# Fitting a nanobody to the helix and strand of an HPr protein

How does a binder grip a surface that is partly greasy, partly charged and partly bare backbone? Hydrophobic side chains favor burial, charges need water or a partner, and backbone groups form hydrogen bonds only at the right distance and angle. That was the problem posed by our target, an HPr family phosphocarrier protein from a Christensenellaceae bacterium, where an acidic, partly hydrophobic helix lies beside a strand. Every structure and outcome you will meet was computed, and none was measured in an experiment.

The target sequence: MKETPISIKSLLPFNRQQALRIVSKADNFRAQCLIKSKDGVINAKSVLGLMSLRPGDHRLSCNGVDEEQAHETLLELLSVMLSEK

The starting nanobody: DVQLVESGGGSVQAGGSLRLSCAASGKDFVASAMGWFRQAPGKEREGVAAGYVVATEKYYADSVKGRFTVSLDNAENTVYLQMNSLKPEDTALYYCAAARRYSDRLYLPSVYDYWGQGTQVTVSS

Predicted complex (target, then binder):
Amino acid sequence: MKETPISIKSLLPFNRQQALRIVSKADNFRAQCLIKSKDGVINAKSVLGLMSLRPGDHRLSCNGVDEEQAHETLLELLSVMLSEK
Amino acid sequence: DVQLVESGGGSVQAGGSLRLSCAASGKDFVASAMGWFRQAPGKEREGVAAGYVVATEKYYADSVKGRFTVSLDNAENTVYLQMNSLKPEDTALYYCAAARRYSDRLYLPSVYDYWGQGTQVTVSS
């Protein structure tokens, strides 16, 4: 399992297009990809889940045969999305 | 197109402090990490400190742990290095660097795609 604390509150809430971008990348991997907070766990492969994500302290968790590649790809995508603001 | 501009270098006596700043500018600047390297005359360039844009973890060289603090301001595309308790061996040309791709090896120069021109830090005894 690859799990990293992340800071994405300035991107939240995700709109539908942002959620679709994330799901599109995450769906390329077999690993389970989750965004965890103290209040719950959101599936990064779920558009509706991502759109429900609230500001707070988050962790990105990828678990599976390709967990490292999934983790890196999602971190890179989130970095790109931050630079577009 | 992308430019990294360091500032804040200078001369200080041992025990003193300096704060380095590095602003990234340019169309389409994207980074997953930003950090600081240094090179003293006759020595190889070495990683000093770095942080990620999204992940909150930081890298520090053993020689600077507890004395230097790296921080990033993502809204300003800026990385800072607070240098406290400076020693003569910290004397070097300090470079800002930015990496487009994620890597867990932020101490390696080959990870970084953009480099500044450097700012001189001189610590006298």

Numbering runs sequentially along each chain, without an antibody scheme.

In the starting model, the binder's CDR1 loop placed V30 against target V80. In CDR2, V53 met target S79, while V54 nestled among I6, L75, L78 and S79. The backbones of binder V54 and T56 formed hydrogen bonds with those of target S7 and P5, respectively. From CDR3, R101 made a salt bridge to target E76, and Y102 lay across E72, L75 and E76.

A script chose the changes. Each variant was built on, and compared with, the best design so far, which I will call the baseline.

## 1. A55Y/Y102Q

Predicted binding with A55Y/Y102Q worsened sharply. Binder A55 in CDR2 had only grazed target T4, P5 and I6, whereas Y102 had covered part of the helix and made a hydrogen bond to E76 involving backbone. The variant could not be placed reliably, so we have no new contacts to read. Losing the broad ring at 102 may have hurt, as may crowding at 55.

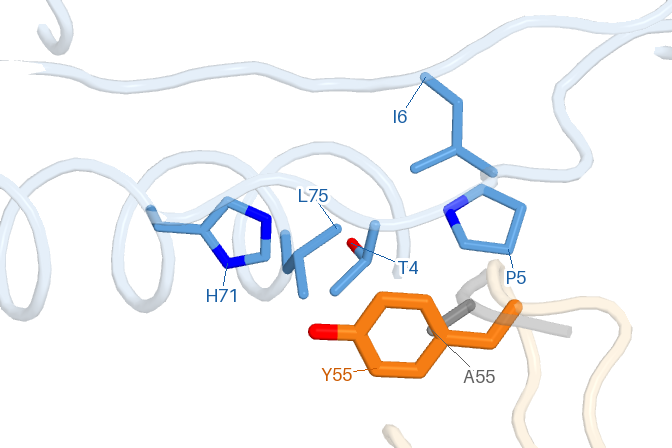
A55Y near target T4, P5, I6, H71 and L75, with the old side chain gray, the new one orange and target residues blue. Only one of the repeated predictions is pictured each time, with dashes for its possible hydrogen bonds; the text counts only contacts that most of the models share.

## 2. V30T/D104E

The V30T/D104E variant was scored against the baseline, and its predicted binding was judged better. Binder T30, similar in shape to valine, kept the contact with target V80. In CDR3, D104 had hardly reached target K2, but E104 formed a salt bridge with it. Glutamate's extra methylene offers a plausible explanation, although neither change was tried alone. Both were carried forward.

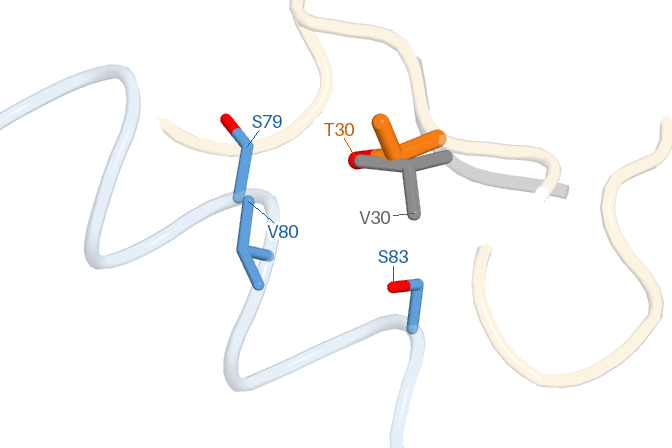
V30T beside target S79, V80 and S83.

## 3. S32D/E104G

When introduced into this binder, S32D/E104G severely impaired predicted binding. Binder S32 in CDR1 had brushed target S79, and E104 had paired with K2. No trustworthy complex emerged. Glycine cannot make that salt bridge, and aspartate would bring negative charge near target E76, so either change could have been responsible.

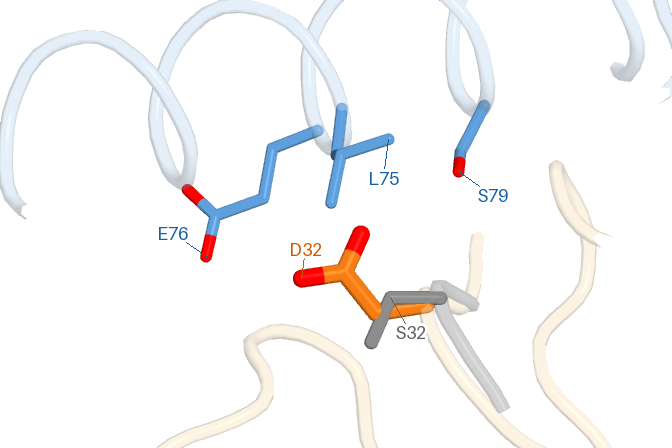
S32D, with the variant laid onto the earlier design's pose, near target L75, E76 and S79.

## 4. A31V/R100N

With A31V/R100N, computed binding fell steeply. Binder A31 in CDR1 had made only glancing contact with target S79, as had R100 in CDR3 with E76. The variant's placement was uncertain, and those faint contacts do not explain so large a loss. Removing a positive charge near an acidic helix is one possibility.

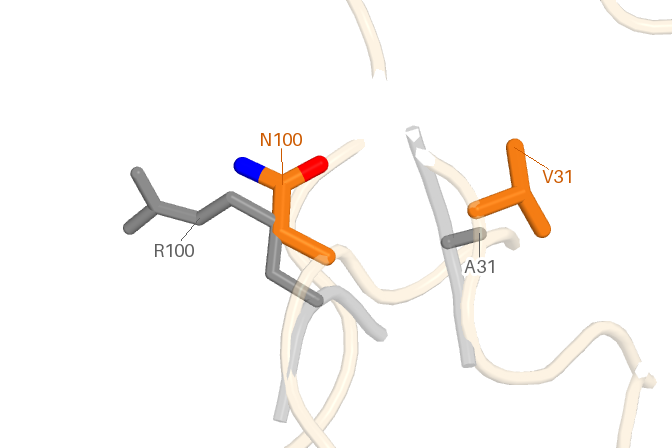
A31V and R100N, with no target residue close enough to be drawn.

## 5. A55W/R101Y

Against the baseline, A55W/R101Y was predicted to bind far worse. Binder A55 had sat at the fringe of target T4, P5 and I6, and R101 had rested against E76. The modelling gave no dependable arrangement. As in the first variant, a large aromatic at 55 may have lacked room, but here the loss of arginine's charge is an equally reasonable suspect.

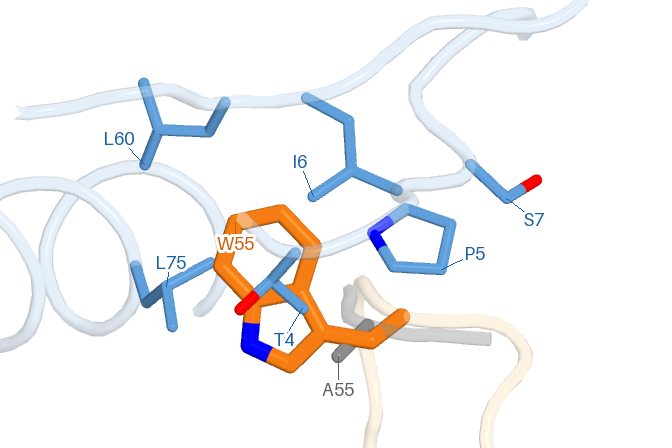
A55W, with the variant laid onto the earlier design's pose, near target T4, P5, I6, S7, L60 and L75.

## 6. S32T/A55V

Introducing S32T/A55V improved modelled binding. Binder 32 went from skimming target S79 to leaning on E76, and binder 55 went from light contact with the strand to sitting against L75. Notice how little was added: a methyl group at 32 and two at 55. Compact, branched side chains probably filled small gaps without forcing the loops apart. The pair entered the baseline together.

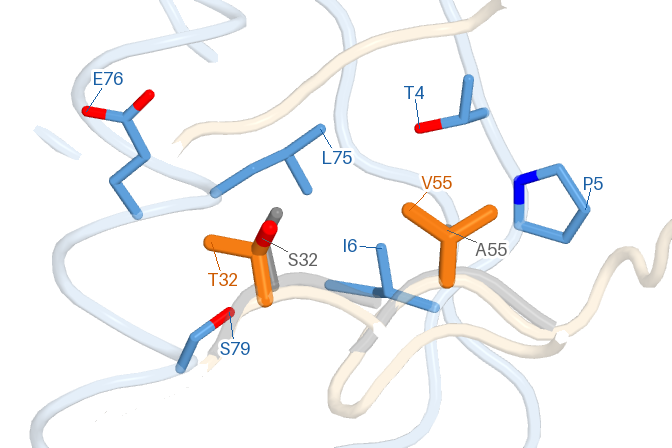
A55V and S32T among target T4, P5, I6, L75, E76 and S79.

## 7. D28G/V55P

Binding with D28G/V55P was predicted to worsen greatly. Binder D28 in CDR1 had no lasting target contact, while V55 had lain against L75. The variant found no convincing position on the target. Proline restricts the backbone and might have distorted the neighboring hydrogen bonds from binder 54 and 56, though glycine could also have loosened CDR1.

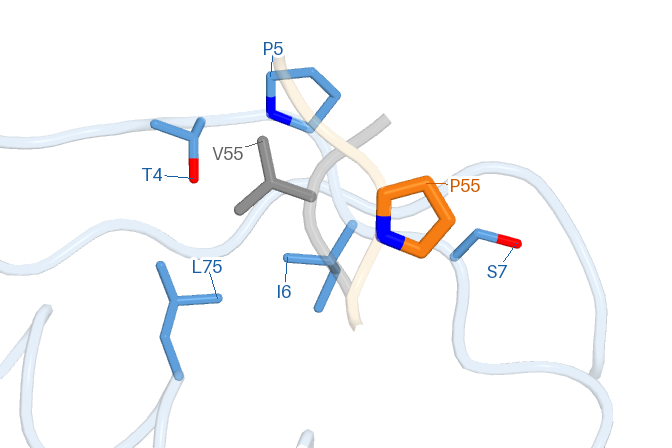
V55P near target T4, P5, I6, S7 and L75.

## 8. V54F/E57N

The V54F/E57N variant was judged far below the baseline in predicted binding. Binder V54 had fitted among target I6, L78 and S79 while bonding to the S7 backbone; E57, further along CDR2, had only brushed P5. The new complex was too uncertain to interpret. I suspect that phenylalanine was too large for the valine's space, but the asparagine cannot be excluded.

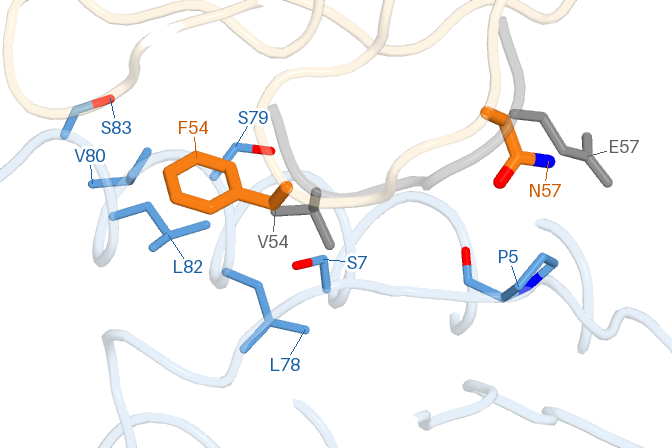
V54F and E57N, with the variant laid onto the earlier design's pose, near target P5, S7, L78, S79 and L82.

## 9. A31Y/E57S

Placed in this binder, A31Y/E57S strengthened predicted binding. Binder Y31 merely skimmed target S79 and S83, just as alanine had, and S57 gave up the faint contact with P5. Elsewhere, binder V55 gained contact with target T4. The changed residues' own contacts therefore do not explain the gain, which might reflect a subtle settling of CDR2. Both changes were kept.

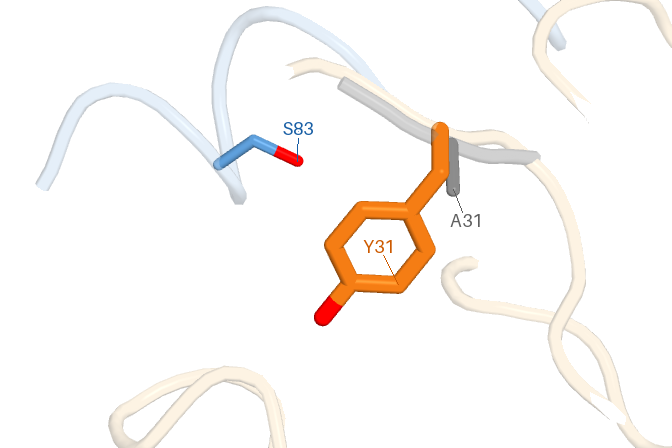
A31Y beside target S83.

## 10. V54F/T56W

Expected binding with V54F/T56W dropped a long way. Binder V54 and T56 had supplied the backbone hydrogen bonds to target S7 and P5, with T56 also resting on I6 and S7. No reliable binding geometry was found. Backbone pairing needs close approach, which large rings could obstruct. V54F had now fared badly with two different partners, strengthening the suspicion against it without isolating it.

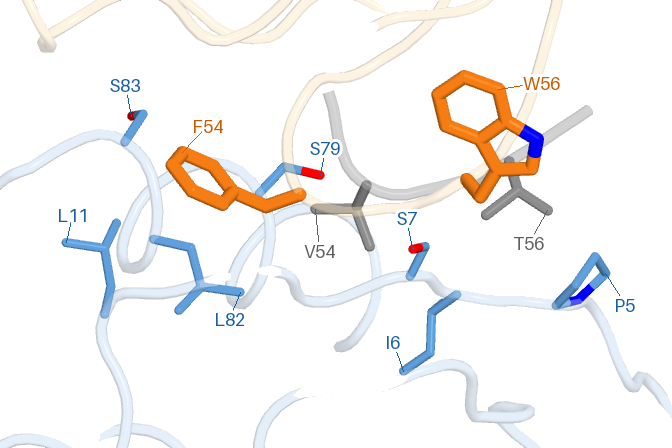
V54F and T56W near target P5, I6, S7, S79 and L82.

## 11. T56S/E104A

Scored against the baseline, T56S/E104A came out far worse in predicted binding. Binder S56 kept the backbone bond to target P5, but it now rested on P5 instead of I6 and S7. Binder A104 lost the salt bridge to K2, and closer contact between binder Y31 and target S83 did not compensate. Threonine's methyl group and glutamate's charge may both have mattered.

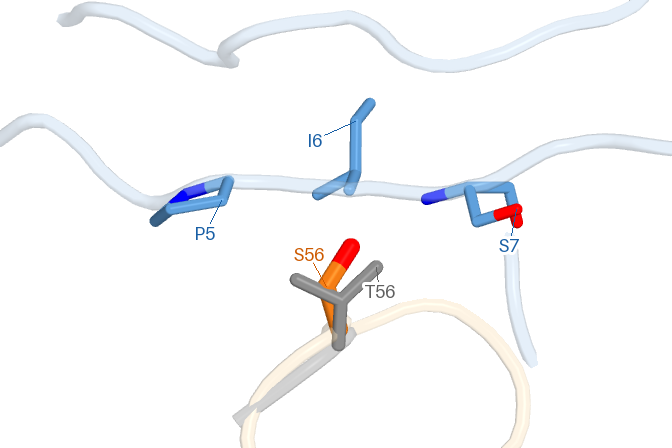
T56S beside target P5, I6 and S7.

## 12. Y31R/T56S

Together, Y31R/T56S impaired predicted binding. Binder R31 gained a hydrogen bond to target S83, and R101 formed a salt bridge with E72. Binder S56 again shifted onto P5, keeping its backbone bond and adding a hydrogen bond to the S7 backbone. However, the snug contact of 56 with I6 and S7 was lost, as was that of binder V55 with target T4.

New polar contacts must repay the cost of displacing water, and these apparently did not offset the lost fit. The decline was milder than in the previous variant, which is consistent with a benefit from E104, although position 31 also differed.

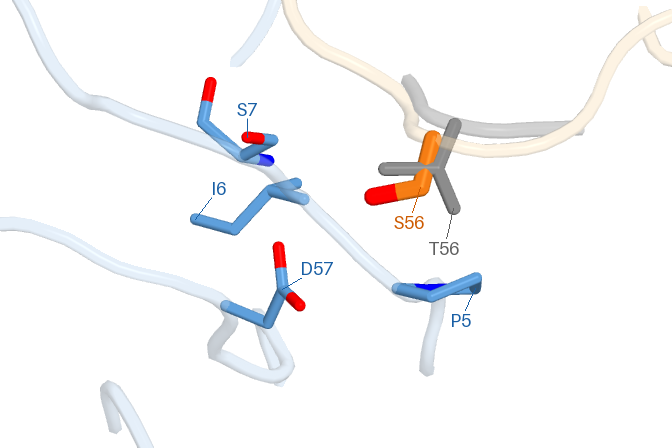
T56S near target P5, I6, S7 and D57.

## 13. F29M/Y31K

Modelled binding with F29M/Y31K deteriorated badly. Both binder residues had been peripheral, with F29 in CDR1 grazing target S83 and Y31 grazing S79 and S83. The variant could not be positioned with confidence, and the old contacts give little explanation. Perhaps the aromatic rings had helped to shape CDR1 itself.

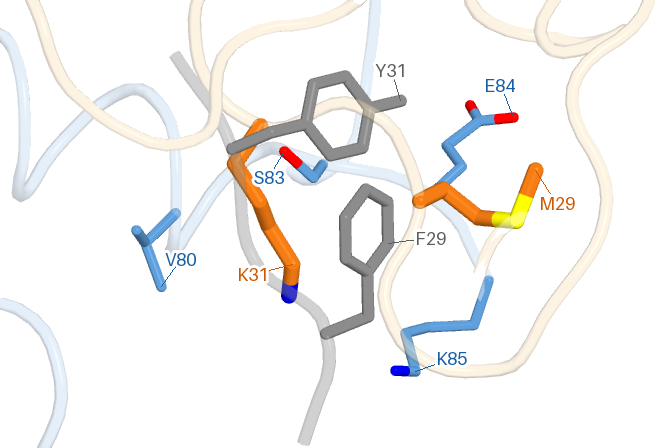
Y31K and F29M near target V80, S83, E84 and K85.

## 14. F29Y/Y31F

The F29Y/Y31F variant was judged much worse than the baseline in computed binding. Binder Y29 no longer reached target S83, and F31 retained only a light touch on S79. Further away, binder T32 lost its contact with S79, and Y102 no longer lay against E76. Simply moving a hydroxyl between two rings may thus have shifted how the loops met the helix.

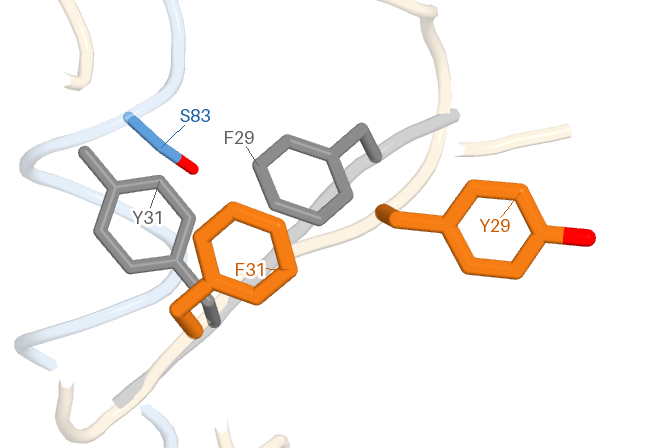
Y31F and F29Y near target S83.

## 15. T32M/A99M

When introduced, T32M/A99M greatly weakened predicted binding. Binder 32 traded contact with target E76 and S79 for L75 and E76, while 99 in CDR3 made no steady target contact before or after. Binder Y102 stopped resting on E76. The long M32 may have intruded where that tyrosine sat, or M99 may have disturbed CDR3 from within.

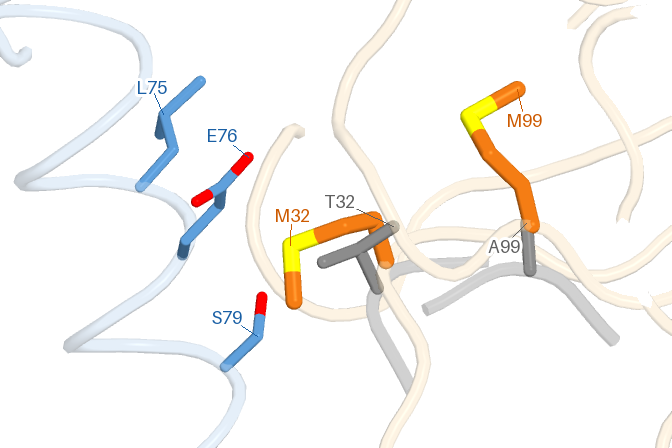
T32M and A99M near target L75, E76 and S79.

## 16. F29M/R101S

Predicted binding with F29M/R101S worsened markedly. Binder 29 still just brushed target S83, and binder 101, by now only lightly touching E76, did the same as serine. These contacts do not explain the result. Every variant that replaced F29 or R101 did poorly, so loop support and longer-range charge attraction remain possible explanations.

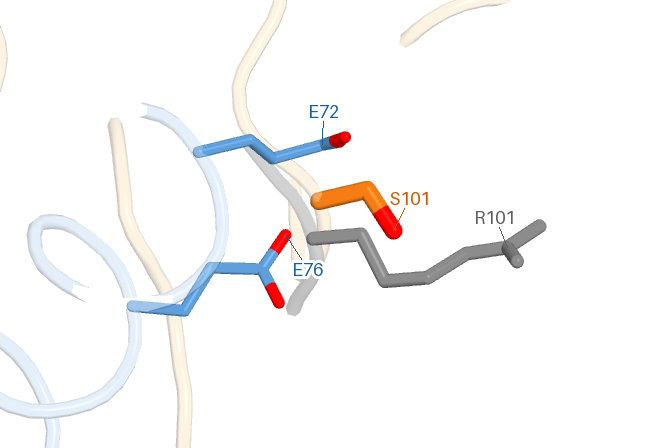
R101S near target E72 and E76.

## The final design and what the target favors

The best design was variant 9, carrying V30T/A31Y/S32T/A55V/E57S/D104E. It was predicted to bind far better than the starting nanobody, with a confidently modelled interface.

The final sequence: DVQLVESGGGSVQAGGSLRLSCAASGKDFTYTAMGWFRQAPGKEREGVAAGYVVVTSKYYADSVKGRFTVSLDNAENTVYLQMNSLKPEDTALYYCAAARRYSERLYLPSVYDYWGQGTQVTVSS

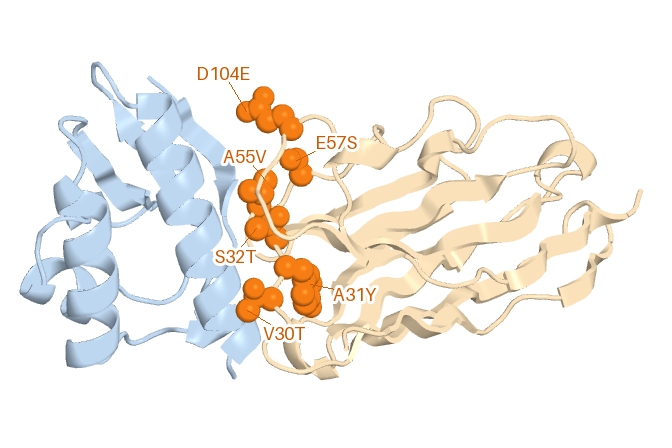
The whole final complex, with the target pale blue, the binder pale orange and side chains that differ from the start as orange spheres.

So what does this target want? Since changes always came in pairs, the preferences at single positions remain inferences. The predictions favor compact, branched side chains across binder 53 to 56. V53 met target S79 and L82, V54 fitted among I6, L78 and S79, and V55 spanned T4 and L75. T56 rested on I6 and S7, while the backbones of 54 and 56 paired with S7 and P5.

Along the helix, the predictions favor threonine at binder 30 against target V80 and S83, threonine at 32 against E76 and S79, and the broad ring of Y102 across E72, L75 and E76. At binder 104, they favor an acid long enough to reach target K2.

They argue against large aromatics at binder 54 to 56, proline at 55, serine at 56, and aspartate or methionine at 32. They also favor retaining binder F29, Y31, R100 and R101, even though these residues made little direct contact with the target.